Designing a minibinder against a tRNA wyosine methyltransferase

The target is tRNA(Phe) 7-((3-amino-3-carboxypropyl)-4-demethylwyosine(37)-N(4))-methyltransferase from the DPANN group.

Target sequence: MKKDKSPQGFIDEDIKHLLDLINSAGGYETTSSCSGRITLLNRQGKKETEWLFKSHYAVKASEVWDALQKTEGKVWFMQEPVIIHVRCDSIEKAETLLEIARAVGMKHSGIVTLGNEPVLEIRGSERVETIVEKSAVSREYVEMLVAEANEKLLRTKEKVKKLEDAVKSMEKA

Starting binder: MARLLREAAEELLRRGEEARERGAGREAAEAAYDFVEENYPENLDDIYFLGLYLDSADDPDYAYQFVRFVYYYIVLRLR

The two are predicted to dock like this:
């Protein structure tokens, strides 16, 4: 069974390389991650939540508009930040990677557990999260929303590349 | 109580790893979701929690990632 999956494919090469760098640096283990993306999420409560649209790349407003027209009720439009959770061997290891993450612009990063092997959350600051409903929004509003989300997604990917470079430098130091 | 929840979550983690080795994972992710719904329901409104769960349906590696998220981030968040 190969790892080549269409929902994951290609955008994951960007985040996968960063994860590999972190995991090889000594004293770190990534436990979960969510790459930056643009999504429409149908939240119907309980377990009736589903993706209506998901892309790890900049999108056309028409794609989002068309996906929105195919649903009923409240829908969430999101541009999601990158999030990486890293189990660290010590608080010193967590602080080192935290300082690096914040220095490249991942300013919402922080240590999120207590104990001898703390979990560091590396989190980008670019996000969009809003409710849309096909009867309540115009095509022109969706165009504006998508343009903003695309710009934020680009900035997210730039920061991921900066973090890769910084982690590479950490390994050589 | 906290000890029992951590032990239950450790079992979920073990099941998730075993399922991943078989190229499966859906049942493990669903069990982890149910565990969170019952014991940590405040997380059900978290978009990132929901996103990781939804991703888990497509791939055993994402299913294991979701189970690890539940253990390392949700259960261990407080000592």
């Amino acid at each position: 069974m190969k790892k080549d999956k269409s929902p994951q494919g290609f955008i994951d090469e960007d985040i996968k390389h960063l994860l590999d760098l972190i995991n090889s640096a000594g004293g770190y283990e990534t436990t979960s991650s969510c790459s930056g993306r643009i999504t429409l999420l149908n939240r119907q409560g309980k377990k009736e939540t589903e993706w209506l649209f998901k892309s790890h790349y900049a999108v056309k407003a028409s794609e989002v508009w068309d996906a929105l027209q195919k649903t009923e009720g409240k829908v969430w439009f999101m541009q999601e930040p990158v999030i990486i959770h890293v189990r660290c061997d010590s608080i010193e290891k967590a602080e080192t990677l935290l300082e690096i993450a914040r220095a490249v612009g991942m300013k919402h990063s922080g240590i999120v557990t207590l104990g001898n092997e703390p979990v560091l959350e590396i989190r980008g600051s670019e996000r969009v999260e809003t409710i849309v409903e096909k009867s309540a929004v115009s095509r022109e509003y969706v165009e504006m929303l998508v343009a903003e989300a695309n710009e934020k997604l680009l900035r997210t990917k730039e920061k991921v590349k900066k973090l890769e470079d910084a982690v590479k430098s950490m390994e050589k130091a | 109580m906290a000890r029992l929840l951590r032990e239950a979550a450790e079992e979920l983690l073990r099941r998730g790893e075993e399922a991943r080795e078989r190229g499966a994972g859906r049942e493990a992710a669903e069990a982890a979701y149910d565990f969170v719904e019952e014991n940590y329901p405040e997380n059900l409104d978290d978009i990132y929690f929901l996103g990781l769960y939804l991703d888990s349906a497509d791939d055993p590696d994402y299913a294991y990632q979701f189970v690890r998220f539940v253990y390392y981030y949700i259960v261990l968040r407080l000592r």

All structures and binding outcomes here are computed, and none is measured.

The first design makes the replacements Gly51Pro and Leu54Arg in the binder's fourth helix, and computed binding goes down. Pro51 reaches the target's Cys34 and Glu80, and Arg54 keeps leucine's partners, but neighbouring Asp55 loses its hydrogen bond to the target's Trp51. Proline may distort the helix. The starting binder remains the working design.

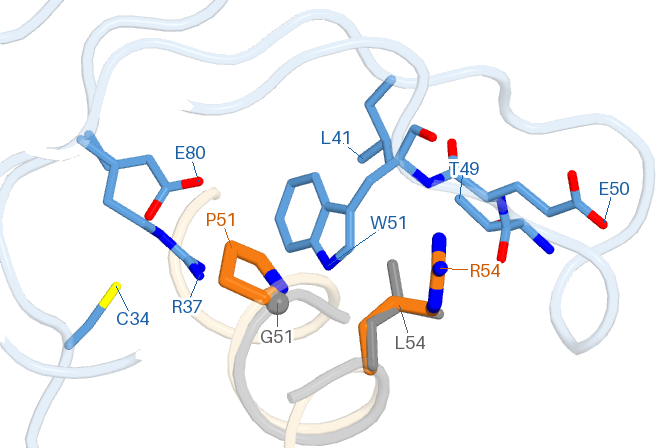
Gly51Pro and Leu54Arg near target Cys34, Thr49 and Trp51, with old side chains gray, new ones orange and target residues blue. The close-ups each come from a single predicted structure, whose polar contacts are dashed; the text follows the consensus of the predictions, so the two can differ.

Arg20Ile and Leu76Phe bring a large predicted loss, with no reliable binding pose. Arg20, in the first helix, has no stable target contact, and Leu76, in the fifth, only grazes the target's Thr113, so the contacts don't explain the result.

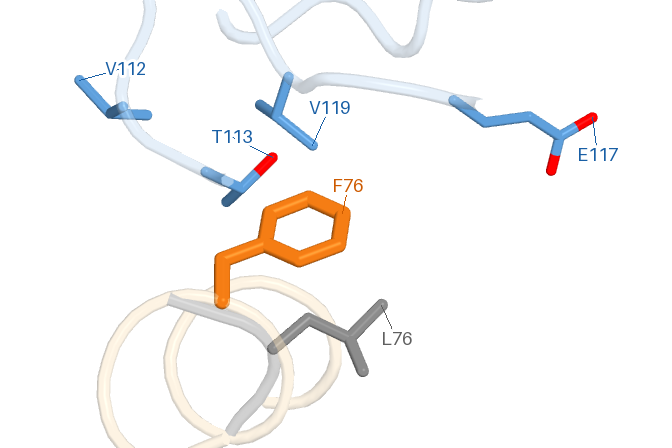
Leu76Phe overlaid on the earlier pose, near target Val112 and Thr113.

With Asp55Glu and Gln65His, computed binding falls sharply and the pose is again uncertain. The original Asp55 forms salt bridges with the target's Arg37 and Lys54, while Gln65 hydrogen-bonds to the backbone of its Ser33. Such bonds depend on reach and angle, which either replacement could upset.

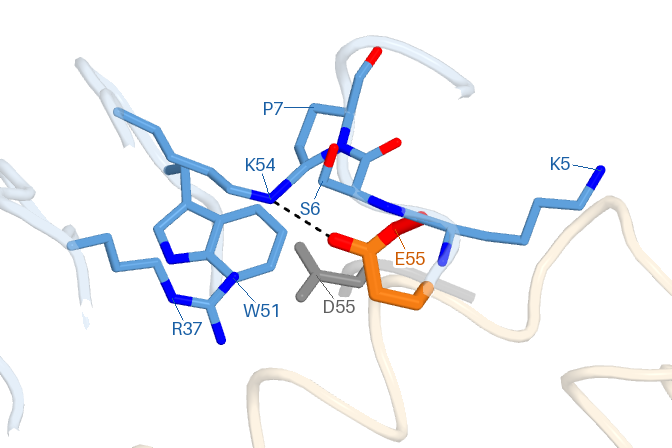
Asp55Glu beside target Arg37, Trp51 and Lys54.

Tyr62Leu and Arg68Ser, both in the fifth helix, are expected to reduce affinity greatly, and no convincing pose emerges. Leucine cannot reproduce Tyr62's hydrogen bond to the target's Asp12, and serine lacks the length and charge for Arg68's salt bridge to the target's Glu29.

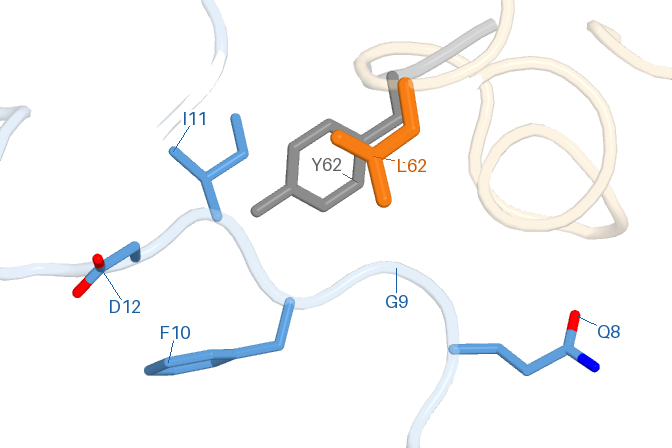
Tyr62Leu near target Gln8 and Asp12.

Pairing Arg68Asn with Tyr72Glu gives a predicted loss. Asn68 trades the Glu29 salt bridge for a hydrogen bond to the target's Lys5. Glu72 bonds with the target's Thr31 and Arg87, where the tyrosine rested, but these polar contacts apparently cannot replace the lost packing and charge pair.

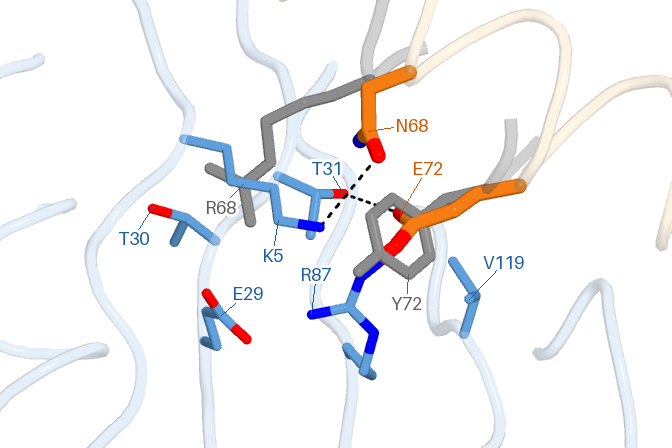
Arg68Asn and Tyr72Glu around target Glu29, Thr31 and Arg87.

Asp58Phe and Tyr73Ser give a predicted gain. Position 58 hardly meets the target either way. Tyr73 lies against the target's His85 and Val112, whereas serine hydrogen-bonds to His85, and the binder's Tyr48 now packs and bonds with the target's Ser32. The smaller side chain may let the binder settle closer. Both replacements enter the working design.

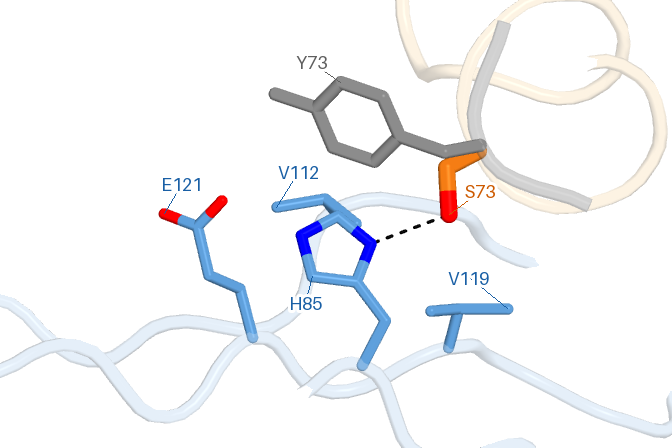
Tyr73Ser beside target His85 and Val112.

Computed binding goes up with Ile47Asp and Tyr62Val, and both are kept. Ile47, in the fourth helix, sits against the target's Met78 and Glu80. Aspartate keeps the Met78 contact and forms salt bridges with the target's Arg43 and Arg127, which plausibly outweigh repulsion from its Glu129. Tyr62 only brushes the target in the outgoing design, as does valine now.

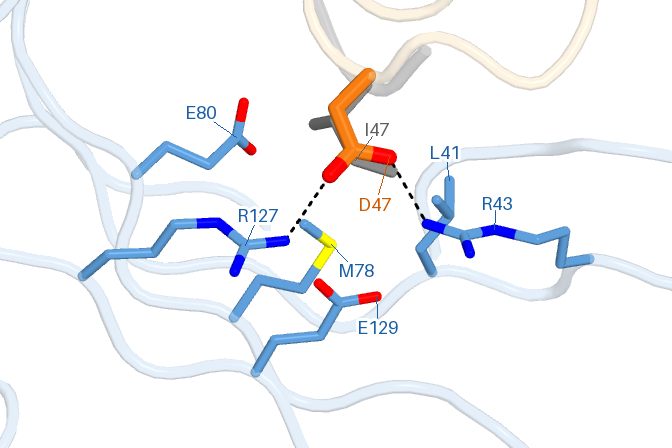
Ile47Asp among target Arg43, Met78, Arg127 and Glu129.

Tyr72Met and Arg77Lys are expected to reduce affinity. Methionine lies against the target's Arg87 and Val119 but gives up tyrosine's packing on Thr31 and hydrogen bonds to Arg87 and Thr113. Position 77 stays marginal, so the missing tyrosine is the likelier cause.

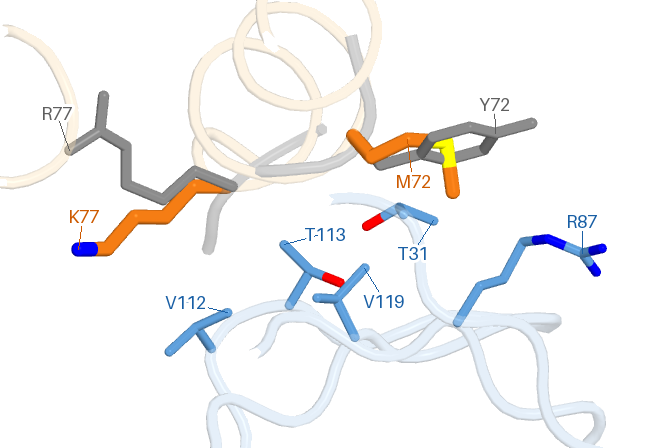
Tyr72Met and Arg77Lys near target Thr31, Arg87 and Val119.

A predicted loss follows Asp47Ser and Arg77Ile. Short, neutral Ser47 loses the salt bridges to the target's Arg43 and Arg127, while Ile77 skims the target much as arginine does. This suggests that the charge at 47 matters.

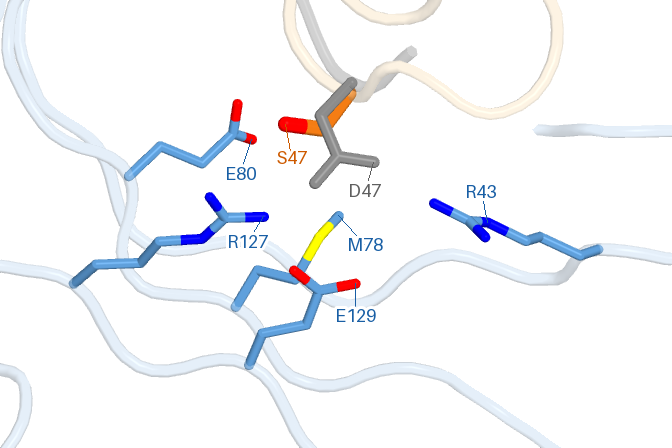
Asp47Ser near target Arg43, Met78 and Arg127.

Tyr48Lys with Tyr72Glu sends computed binding far down. Lys48 keeps tyrosine's neighbours, including the target's Ile83 and His85, but loses the hydrogen bond to the Ser33 backbone. Glu72 holds Thr31 but not Arg87, and Asp47 parts from the target's Arg43. Flexible, charged side chains seem poor substitutes for these rings.

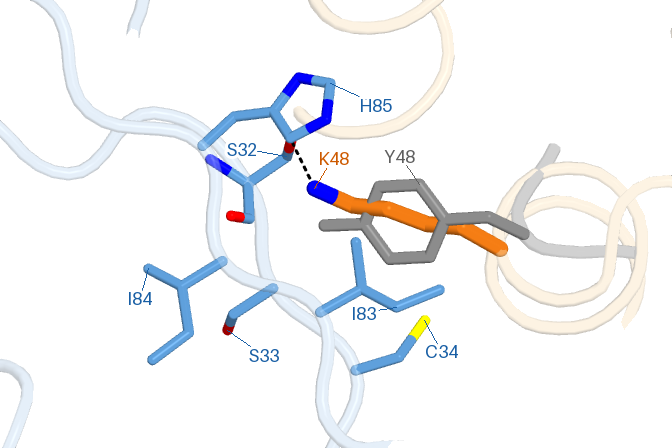
Tyr48Lys beside target Ser32, Ser33, Ile83 and His85.

For Leu44Pro and Ser73Asp, the predicted loss is large, with no dependable pose. Leu44 makes no lasting target contact, but proline could disrupt the third helix, where it sits. Aspartate may also be awkward to bury where Ser73 meets the target's His85.

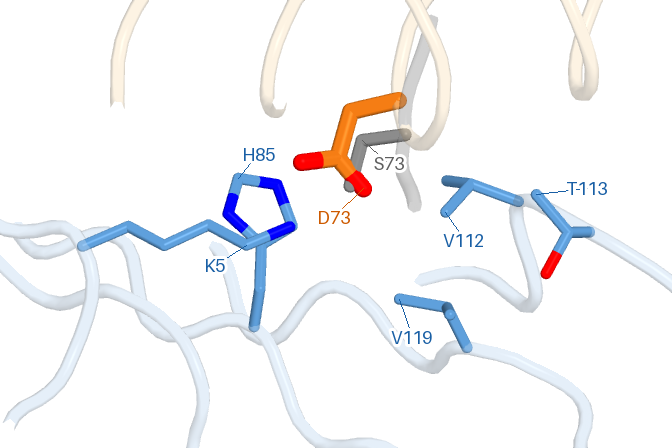
Ser73Asp near target His85 and Val112.

Leu52Ala and Leu54Ala are expected to reduce affinity severely. Ala52 loses leucine's faint contact with the target's Ser32 and Ser33. Ala54 still touches the target's Thr49 and Trp51, though with less nonpolar surface, and Tyr48 loosens its hold on Ser32. The leucines may help seat the whole fourth helix.

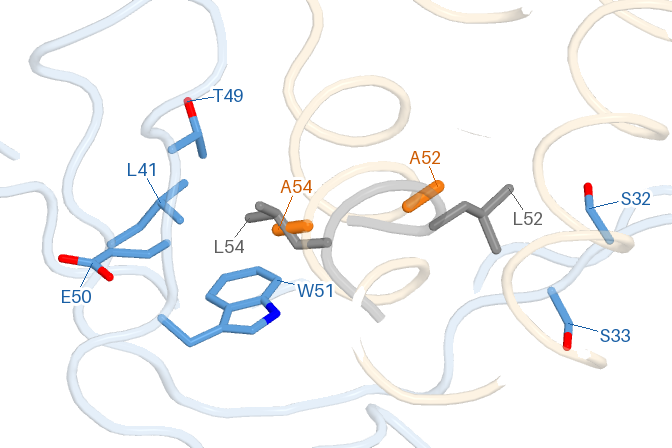
Leu52Ala and Leu54Ala near target Ser32, Thr49 and Trp51.

Computed binding drops with Gln65Arg and Leu78Gln. Arg65 still rests on the target's Ser32 but lacks glutamine's hydrogen bond to the Ser33 backbone, a plausible cause. Near the binder's C-terminus, Gln78 gives up only a glancing contact.

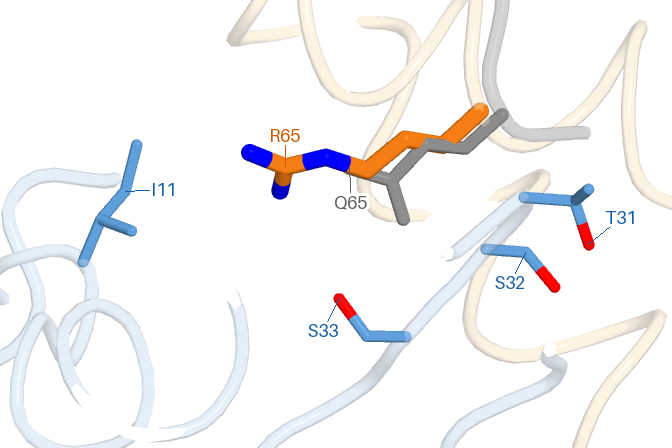
Gln65Arg beside target Ser32 and Ser33.

Asp47Ile and Phe69Tyr produce a predicted loss. Restoring isoleucine removes position 47's salt bridges to the target's arginines. Tyr69 meets the target's His85 as phenylalanine does, but Ser73's hydrogen bond to that histidine disappears and Tyr48 loses some contact with Ser32. Either replacement could contribute.

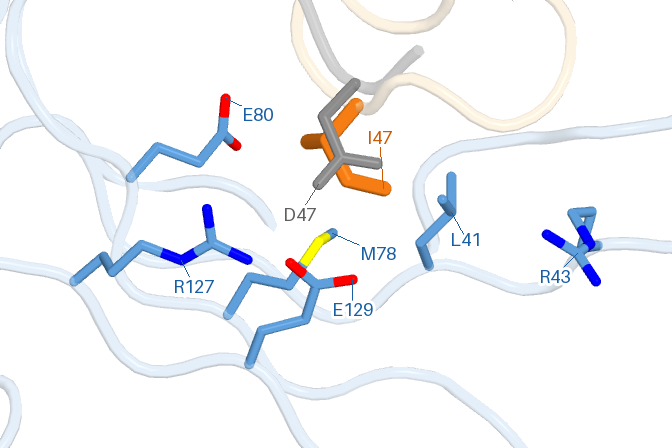
Asp47Ile near target Arg43, Met78 and Arg127.

Phe58Asp and Leu78His are expected to enhance affinity, and both join the working design. Neither new residue holds a contact with the target, so the interface offers no explanation. With Asp58 restored at no apparent cost, Ser73 looks the likelier source of the earlier predicted gain.

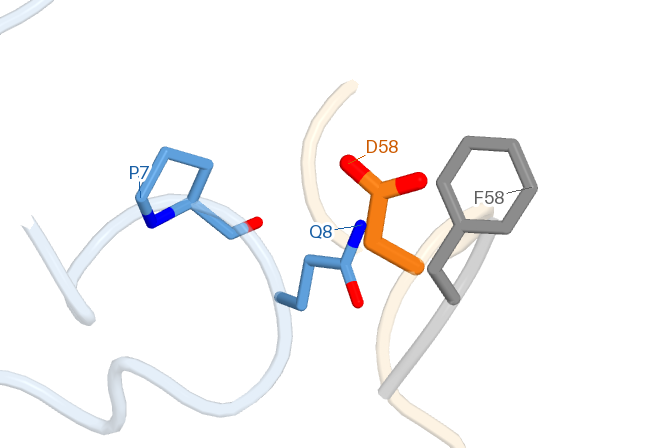
Phe58Asp near target Pro7 and Gln8.

Gly51Ala and Arg77Lys leave computed binding essentially unchanged, so neither is kept. Ala51 gains packing against the target's Trp51, while Lys77 has less contact than arginine with the target's Val112. Both effects may be small, or they may cancel.

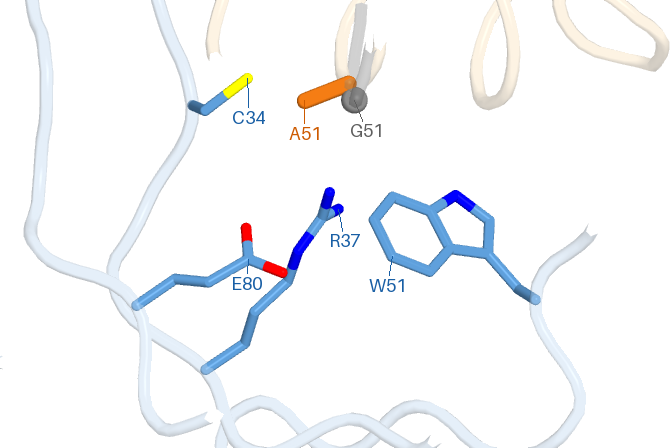
Gly51Ala near target Arg37 and Trp51.

The best design overall carries Ile47Asp, Tyr62Val, Tyr73Ser and Leu78His. It has a confidently modelled interface and a large predicted gain over the start.

Final binder: MARLLREAAEELLRRGEEARERGAGREAAEAAYDFVEENYPENLDDDYFLGLYLDSADDPDVAYQFVRFVYYSIVLRHR

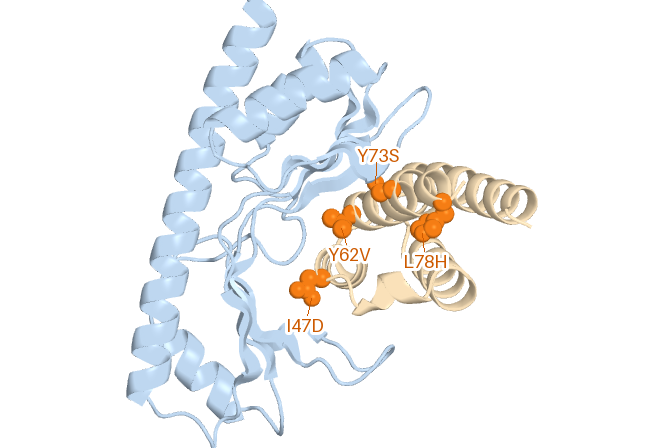
The final complex, with the target pale blue, the binder pale orange and the changed side chains as orange spheres.

The predictions favor a binder whose fourth and fifth helices match the charges on the target's strands and nearby loops. That means Asp47 facing the target's Arg43 and Arg127, Asp55 facing its Arg37 and Lys54, and Arg68 facing its Glu29. They also favor rings that both pack and hydrogen-bond, with Tyr48 on the target's Ser32, Ser33, Ile83 and His85, and Tyr72 on its Thr31 and Arg87. Phe69 and a small, neutral Ser73 suit the target's His85, Gln65 suits its Ser33 backbone, and leucines at 52 and 54 supply nonpolar bulk.

Because replacements come in pairs, each of these preferences is an inference. The predictions argue against putting proline in the helices, charging positions 48, 72 or 73, neutralizing 47 or 68, and trimming the two leucines to alanine.